Interviewer: The target is Large polyvalent protein associated domain-containing protein: MERYTYEITFTRLDGQPDEIQQHTSEELARECFRLFDEPDSAEMYSKIEFSRHDWETGMDEILETMTF

The starting nanobody, numbered sequentially along its chain, is: EVQLLESGGGLVQAGDSLRLSCAASGRTLLVNVLGWFRQAPGKEREFVAAIATLTDDTYYADSVKGRFTISRDNAKNTVYLQMNSLKPEDTAIYYCAASLNLLIDEIPPEGNYNYWGQGTQVTVSS

Here is the predicted structure of the unmutated complex.
């Protein structure tokens, strides 16, 4: 079991539940997160948040956030 | 939302080839894995092949390795399953599926696929 997993959480403008991507690679998760740094994202989301979950401690850490 | 539409199924003879297509539309940037599953009558749905969209890494069930090839059109949100040397045992409804998760060195379990197509029938007669 990996100690860390990485999540990208998408807060939708239409009030539907958050969309969540899970990744096991920090580098690939960051690359994926940055693909959403474009104008179309502001039409769909109010926030996209990139975070790390530490399975040993149960704690989450926000690594990067985009706000629209 | 992501919509998936399969095509290319049909009736063929053992030893023939078919190419299945799956067109993805909607919020396709959310998709990290595109895959194929199949379900034969009276059996549980089983994994066939998958491709990771960020890395183009491919994964295959043992029963299809060497016969089936998954590929993706870089310019279009379309994934293909080239099926060669078809056997009657390959008869099934084939489903395209999309997952938001990218788990290194793992194929997402069936329950982790967020979006599914309607399926396309492949029938291989002996």
């Amino acid at each position: 079991m990996e100690r860390y997993t990485y999540e990208i959480t998408f807060t939708r403008l239409d009030g539907q539940p958050d969309e969540i991507q899970q990744h096991t690679s920090e580098e690939l998760a960051r690359e994926c997160f940055r693909l959403f740094d474009e104008p179309d994202s502001a039409e769909m989301y109010s926030k996209i948040e990139f975070s790390r979950h530490d399975w040993e401690t149960g704690m989450d850490e926000i690594l990067e956030t985009m706000t629209f | 939302e992501v919509q998936l539409l399969e095509s290319g199924g049909g009736l063929v003879q053992a030893g023939d080839s078919l190419r299945l297509s799956c067109a993805a539309s909607g919020r396709t940037l959310l998709v990290n894995v595109l895959g194929w599953f199949r379900q034969a009558p009276g059996k549980e749905r089983e994994f066939v092949a998958a491709i990771a969209t960020l890395t183009d890494d491919t994964y295959y069930a043992d029963s299809v390795k060497g016969r089936f090839t998954i590929s993706r059109d870089n310019a279009k949100n379309t994934v293909y399953l080239q099926m060669n040397s078809l056997k009657p045992e390959d008869t099934a409804i084939y489903y395209c599926a999309a997952s938001l998760n990218l788990l290194i060195d793992e194929i997402p379990p069936e329950g982790n696929y967020n979006y599914w197509g309607q399926g396309t029938q492949v029938t291989v007669s002996s």

Designer: All structures and binding effects here come from computation rather than measurement.

Interviewer: What does the replacement L54→V do in the binder's CDR2?

Designer: It is predicted to bind worse, so the starting design remains the template, the best so far. L54 only grazes target L28, C32 and L35, and the valine variant has no reliable pose. A shorter side chain may fall out of reach of that hydrophobic helical patch.

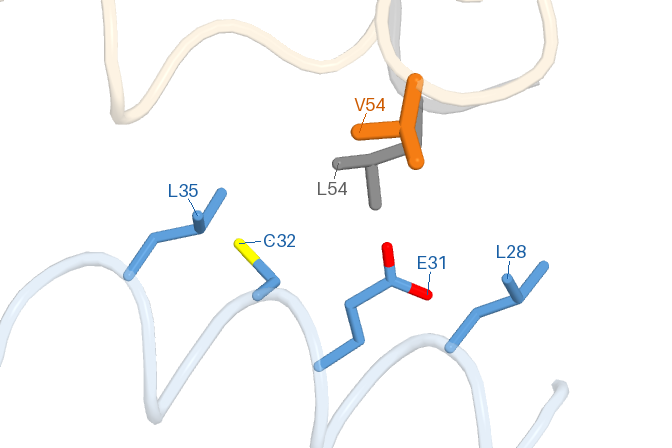
L54→V is overlaid on the earlier pose near target L28, C32 and L35, with the old side chain gray, the new one orange and target residues blue. These views use one predicted model apiece and draw its polar contacts as dashes; the text follows the consensus of the predictions, so the two can differ.

Interviewer: What about N101→Y in CDR3?

Designer: The predicted effect is negative. N101 rests against target Q22 and hydrogen-bonds to its backbone. The tyrosine variant cannot be placed with confidence, perhaps because a bulky ring cannot reproduce the small amide's bonding geometry.

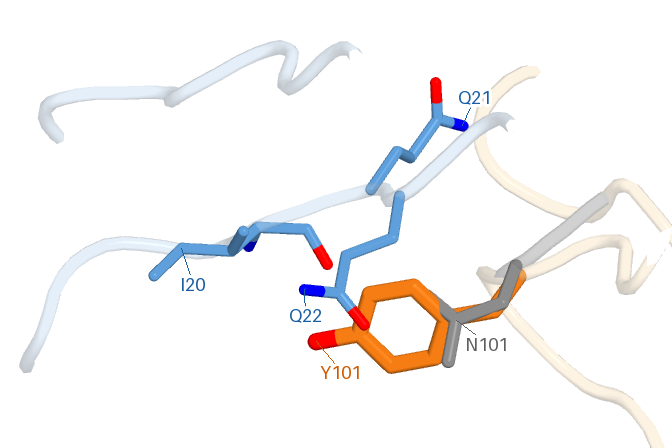
N101→Y is overlaid on the earlier pose beside target I20, Q21 and Q22.

Interviewer: And N101→I?

Designer: This is also predicted to bind worse, and its pose is uncertain. Isoleucine is closer to asparagine in size, but its side chain cannot hydrogen-bond to target Q22. That suggests polarity matters here as well as fit.

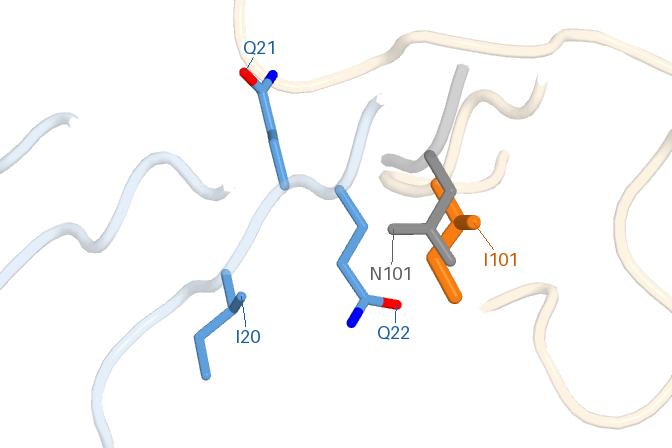
N101→I is shown with target I20, Q21 and Q22.

Interviewer: How does A52→V fare in CDR2?

Designer: The modelled interaction gets stronger, and V52 enters the template. Neither residue keeps a contact with the target. Elsewhere, binder R27 gains a hydrogen bond to target Y45, and binder L102 settles against target H23. The larger side chain may act indirectly by adjusting how the loops sit.

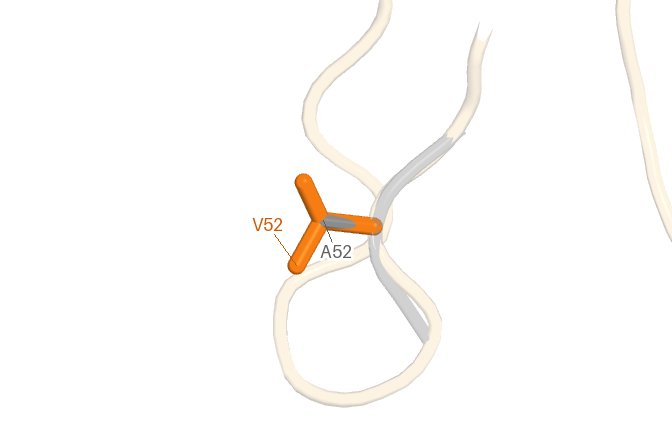
A52→V is shown with no target residue close enough to draw.

Interviewer: On that template, what does I104→P do in CDR3?

Designer: It is predicted to destabilize the complex greatly, so I104 stays. The isoleucine lies against target S25 and L28, and its backbone hydrogen-bonds to target T24. No dependable pose emerges with proline, which lacks an amide hydrogen and restricts the backbone, possibly disrupting this arrangement.

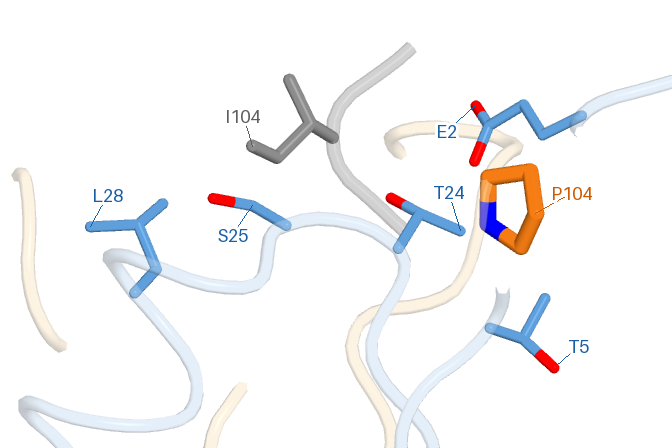
I104→P is overlaid on the earlier pose near target T24, S25 and L28.

Interviewer: What about N114→Q, further along CDR3?

Designer: The predicted effect is positive, and Q114 is carried forward. The replacement keeps the amide and lengthens the side chain by one carbon. Neither version touches the target consistently, so the contacts do not explain the gain.

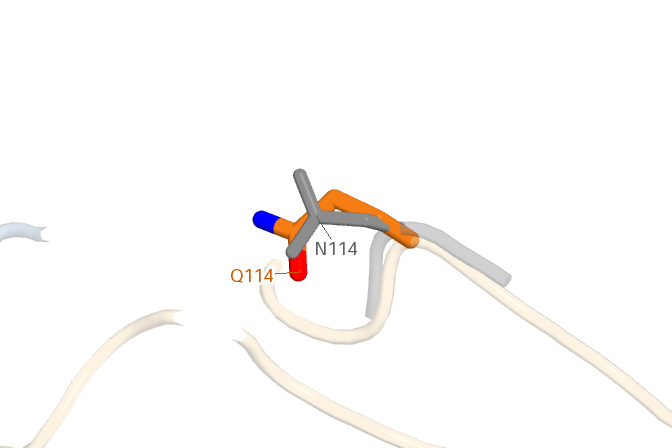
N114→Q appears without any nearby target residue.

Interviewer: What happens with R27→Q in CDR1?

Designer: Predicted binding is about the same, and the template keeps R27. Both residues touch target M44 and hydrogen-bond to target Y45. Glutamine gives up the salt bridge to target E19 but also removes a positive charge near target R12, and those effects may cancel. Binder L29 also loses contact with target L35.

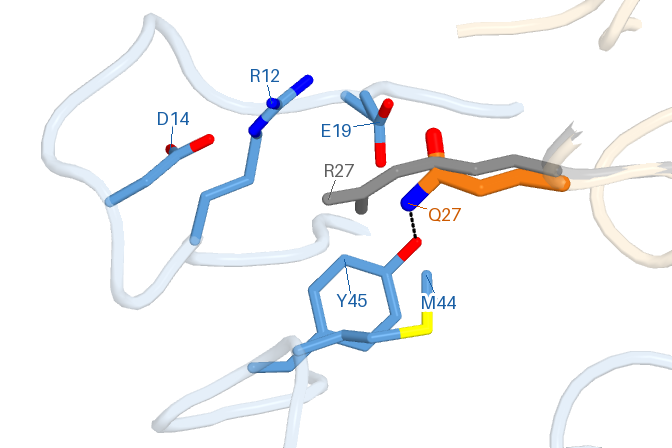
R27→Q is shown among target R12, E19, M44 and Y45.

Interviewer: And P109→S in CDR3?

Designer: It is predicted to stabilize the complex, so S109 joins the template. Neither residue has a lasting target contact, but removing proline's constraint may let the loop resettle. Binder L103 now meets target Q22 and H23, while binder D105 approaches the like-charged target E2. Binder L29 loses its packing against target L35, as does binder I104 against target S25.

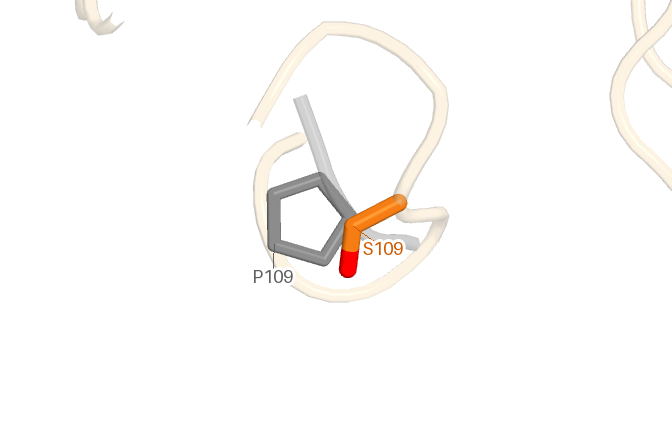
P109→S is shown with no target residue in drawing range.

Interviewer: What comes of the trial with L102→P in CDR3?

Designer: The modelled interaction gets much weaker. L102 pairs its backbone with those of target Q22 and T24, while resting against target H23 and L28. The proline variant has no trustworthy pose. Its inability to donate a backbone hydrogen bond probably undermines that pairing.

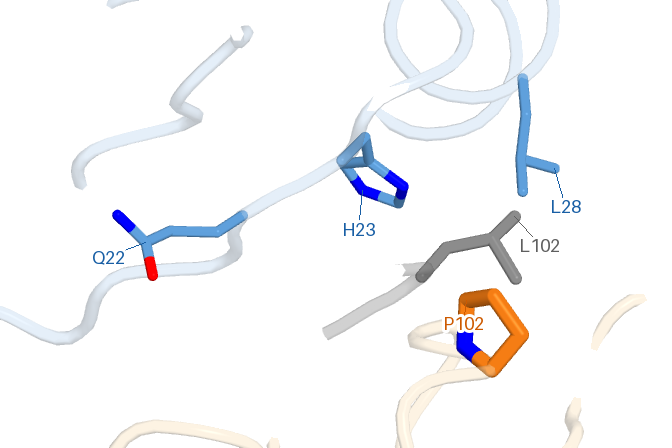
L102→P is shown beside target Q22, H23 and L28.

Interviewer: How about N32→D in CDR1?

Designer: That is predicted to bind far worse. Binder N32 only brushes target Q21, H23 and C32, yet aspartate leaves the pose unresolved. The two side chains have similar shapes, so the cost may come from placing a charge at the interface or losing a hydrogen-bond donor.

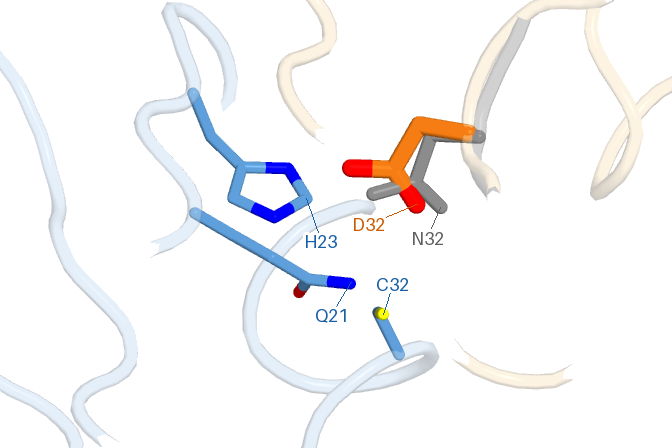
N32→D is overlaid on the earlier pose near target Q21, H23 and C32.

Interviewer: And L30→Y in the same loop?

Designer: The predicted effect is strongly negative. L30 nestles against target F10, E19 and F36, and its backbone hydrogen-bonds to target Q21. Tyrosine yields no convincing placement. Its rigid ring may be too large for this partly aromatic site.

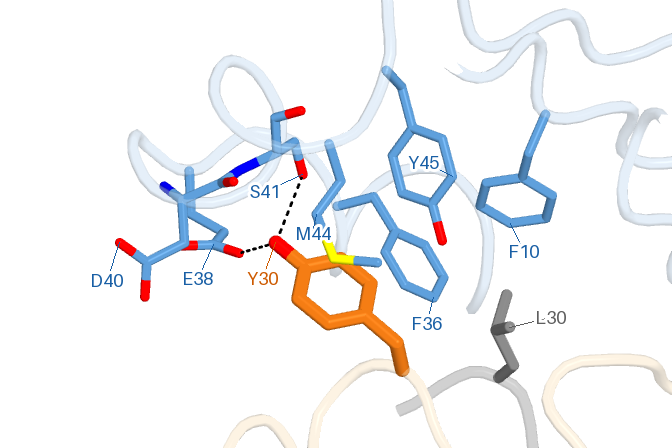
L30→Y is shown with target residues including F10, F36, M44 and Y45.

Interviewer: What does D105→N do in CDR3?

Designer: The modelled interaction is essentially unchanged, so D105 stays. Aspartate sits near the negative charge of target E2, whereas neutral asparagine has no persistent target contact. That repulsion apparently costs little.

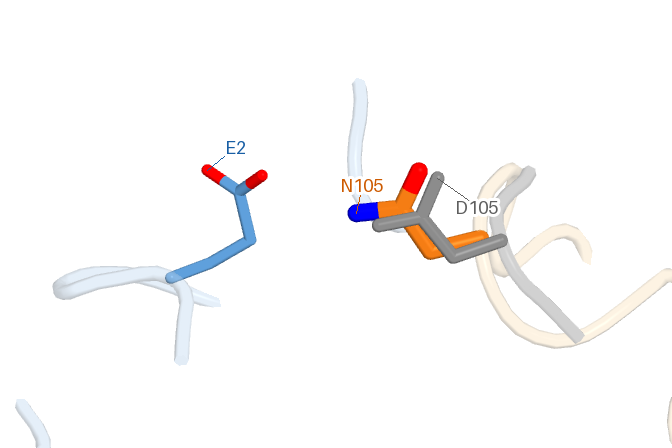
D105→N is shown with target E2.

Interviewer: How does N101→I fare on the current template?

Designer: Here it is predicted to bind much worse. N101 still touches target Q22 and hydrogen-bonds to its backbone, and isoleucine again gives no reliable pose. The intervening replacements do not seem to relieve the need for that polar side chain.

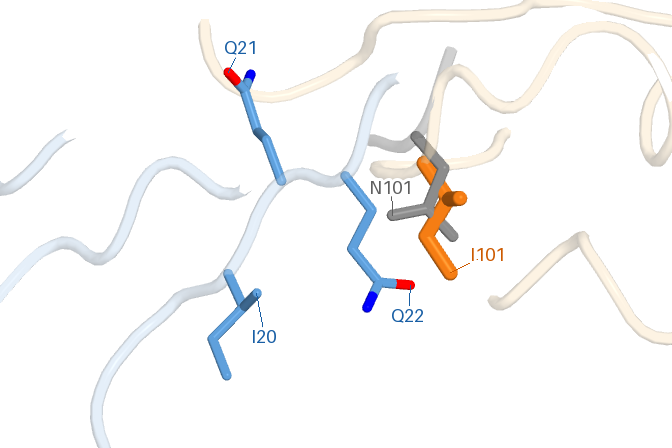
N101→I appears beside target I20, Q21 and Q22.

Interviewer: What about L102→H?

Designer: It is predicted to destabilize the complex. Histidine preserves the backbone bonds to target Q22 and T24 and the contact with target H23, but loses target L28. Binder I104 also takes over from L103 in packing against target T24. A polar ring is plausibly a poorer partner than leucine for the hydrophobic target L28.

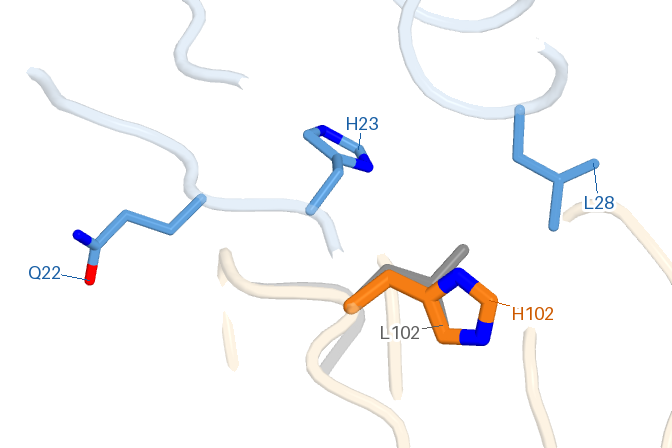
L102→H is shown with target Q22, H23 and L28.

Interviewer: And I104→P on this template?

Designer: This time it is predicted to bind better, and P104 is adopted. In this template I104 merely skims target T24, without its earlier backbone hydrogen bond, so proline may have less to disrupt. P104 packs against that threonine, binder L103 loses contact with it, and binder D105 is no longer close to target E2. The template has acquired Q114 and S109 since the earlier proline trial, and the reversal cannot be assigned to either alone.

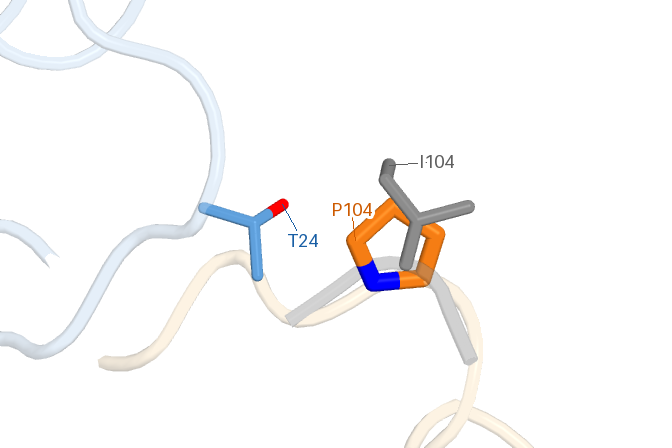
I104→P is shown next to target T24.

Interviewer: What is the effect of L102→Y?

Designer: The modelled interaction gets far weaker. Tyrosine retains the backbone bonds to target Q22 and T24 and the packing against target H23 and L28, and even reaches target S25. These contacts do not account for the loss, though accommodating the larger ring may strain the fit.

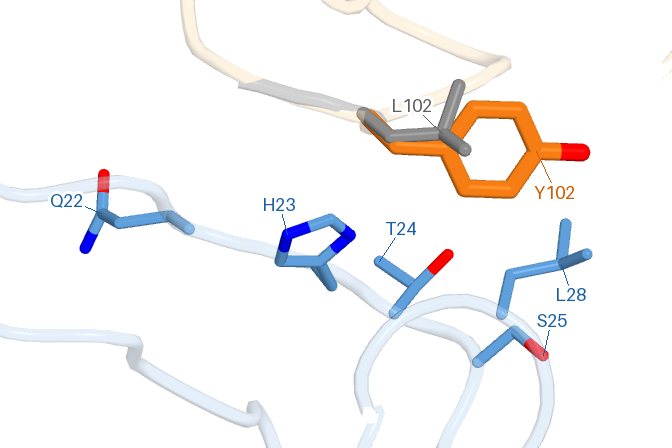
L102→Y is shown among target Q22, H23, T24, S25 and L28.

Interviewer: How about L30→F?

Designer: It is predicted to bind far worse. Like leucine, phenylalanine touches target F10, E19 and F36 and keeps the backbone bond to target Q21, so the contacts offer no explanation. Together with the tyrosine trial, this suggests that the ring's size or shape is the difficulty, with or without a hydroxyl.

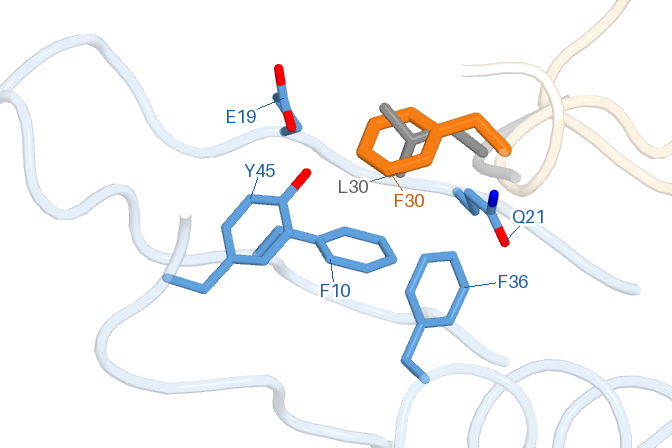
L30→F is shown with target F10, E19, Q21 and F36.

Interviewer: And L102→P, with P104 in place?

Designer: The predicted effect is again strongly negative, and L102 stays. Proline still touches target H23 but loses target L28 and the backbone bonds to target Q22 and T24. Binder L100 gains contact with target Q21, which apparently cannot make up for those losses.

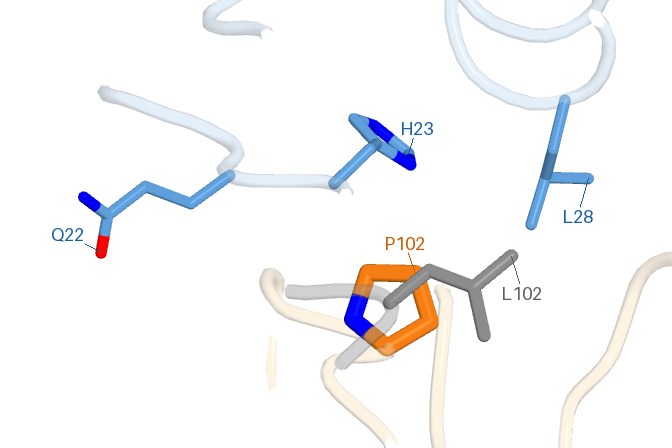
L102→P appears with target Q22, H23 and L28.

Interviewer: Which design comes out best overall?

Designer: The one carrying A52→V, I104→P, P109→S and N114→Q. It is predicted to bind far better than the starting design, with moderate confidence in the modelled interface.

Its sequence is: EVQLLESGGGLVQAGDSLRLSCAASGRTLLVNVLGWFRQAPGKEREFVAAIVTLTDDTYYADSVKGRFTISRDNAKNTVYLQMNSLKPEDTAIYYCAASLNLLPDEIPSEGNYQYWGQGTQVTVSS

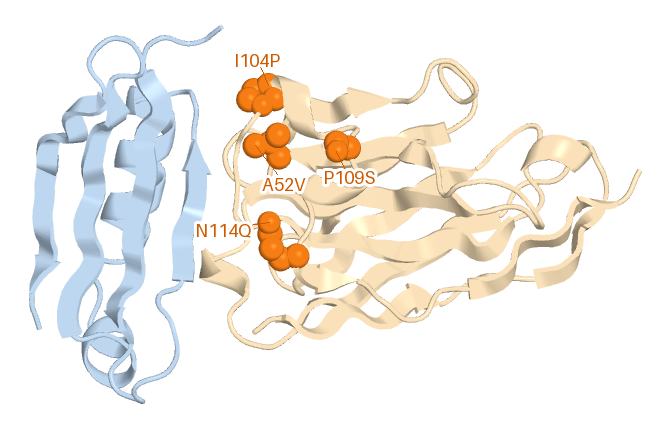
The whole complex shows the target in pale blue and the binder in pale orange, with the replaced side chains as orange spheres.

Interviewer: What does this target want from a binder?

Designer: The predictions favor a CDR3 that follows the target from Q22 to T24. That means a small amide at binder position 101 to bond with the target backbone, and leucine at 102 to combine backbone pairing with packing against target H23 and L28. Binder L103 and P104 extend that packing, although proline at 104 is favored only with S109 and Q114 present in these trials.

They also favor leucines at binder positions 29 and 30 against target F36, with L30 also reaching target F10. Binder L54 and T55 cover target C32 and L28 on the helix. Binder position 27 accepts arginine or glutamine, both able to hydrogen-bond to target Y45. Binder V52, S109 and Q114 appear to help indirectly.

In the binder, the predictions argue against aromatic rings at 30, aspartate at 32, the shorter valine at 54, isoleucine or tyrosine at 101, and proline, histidine or tyrosine at 102.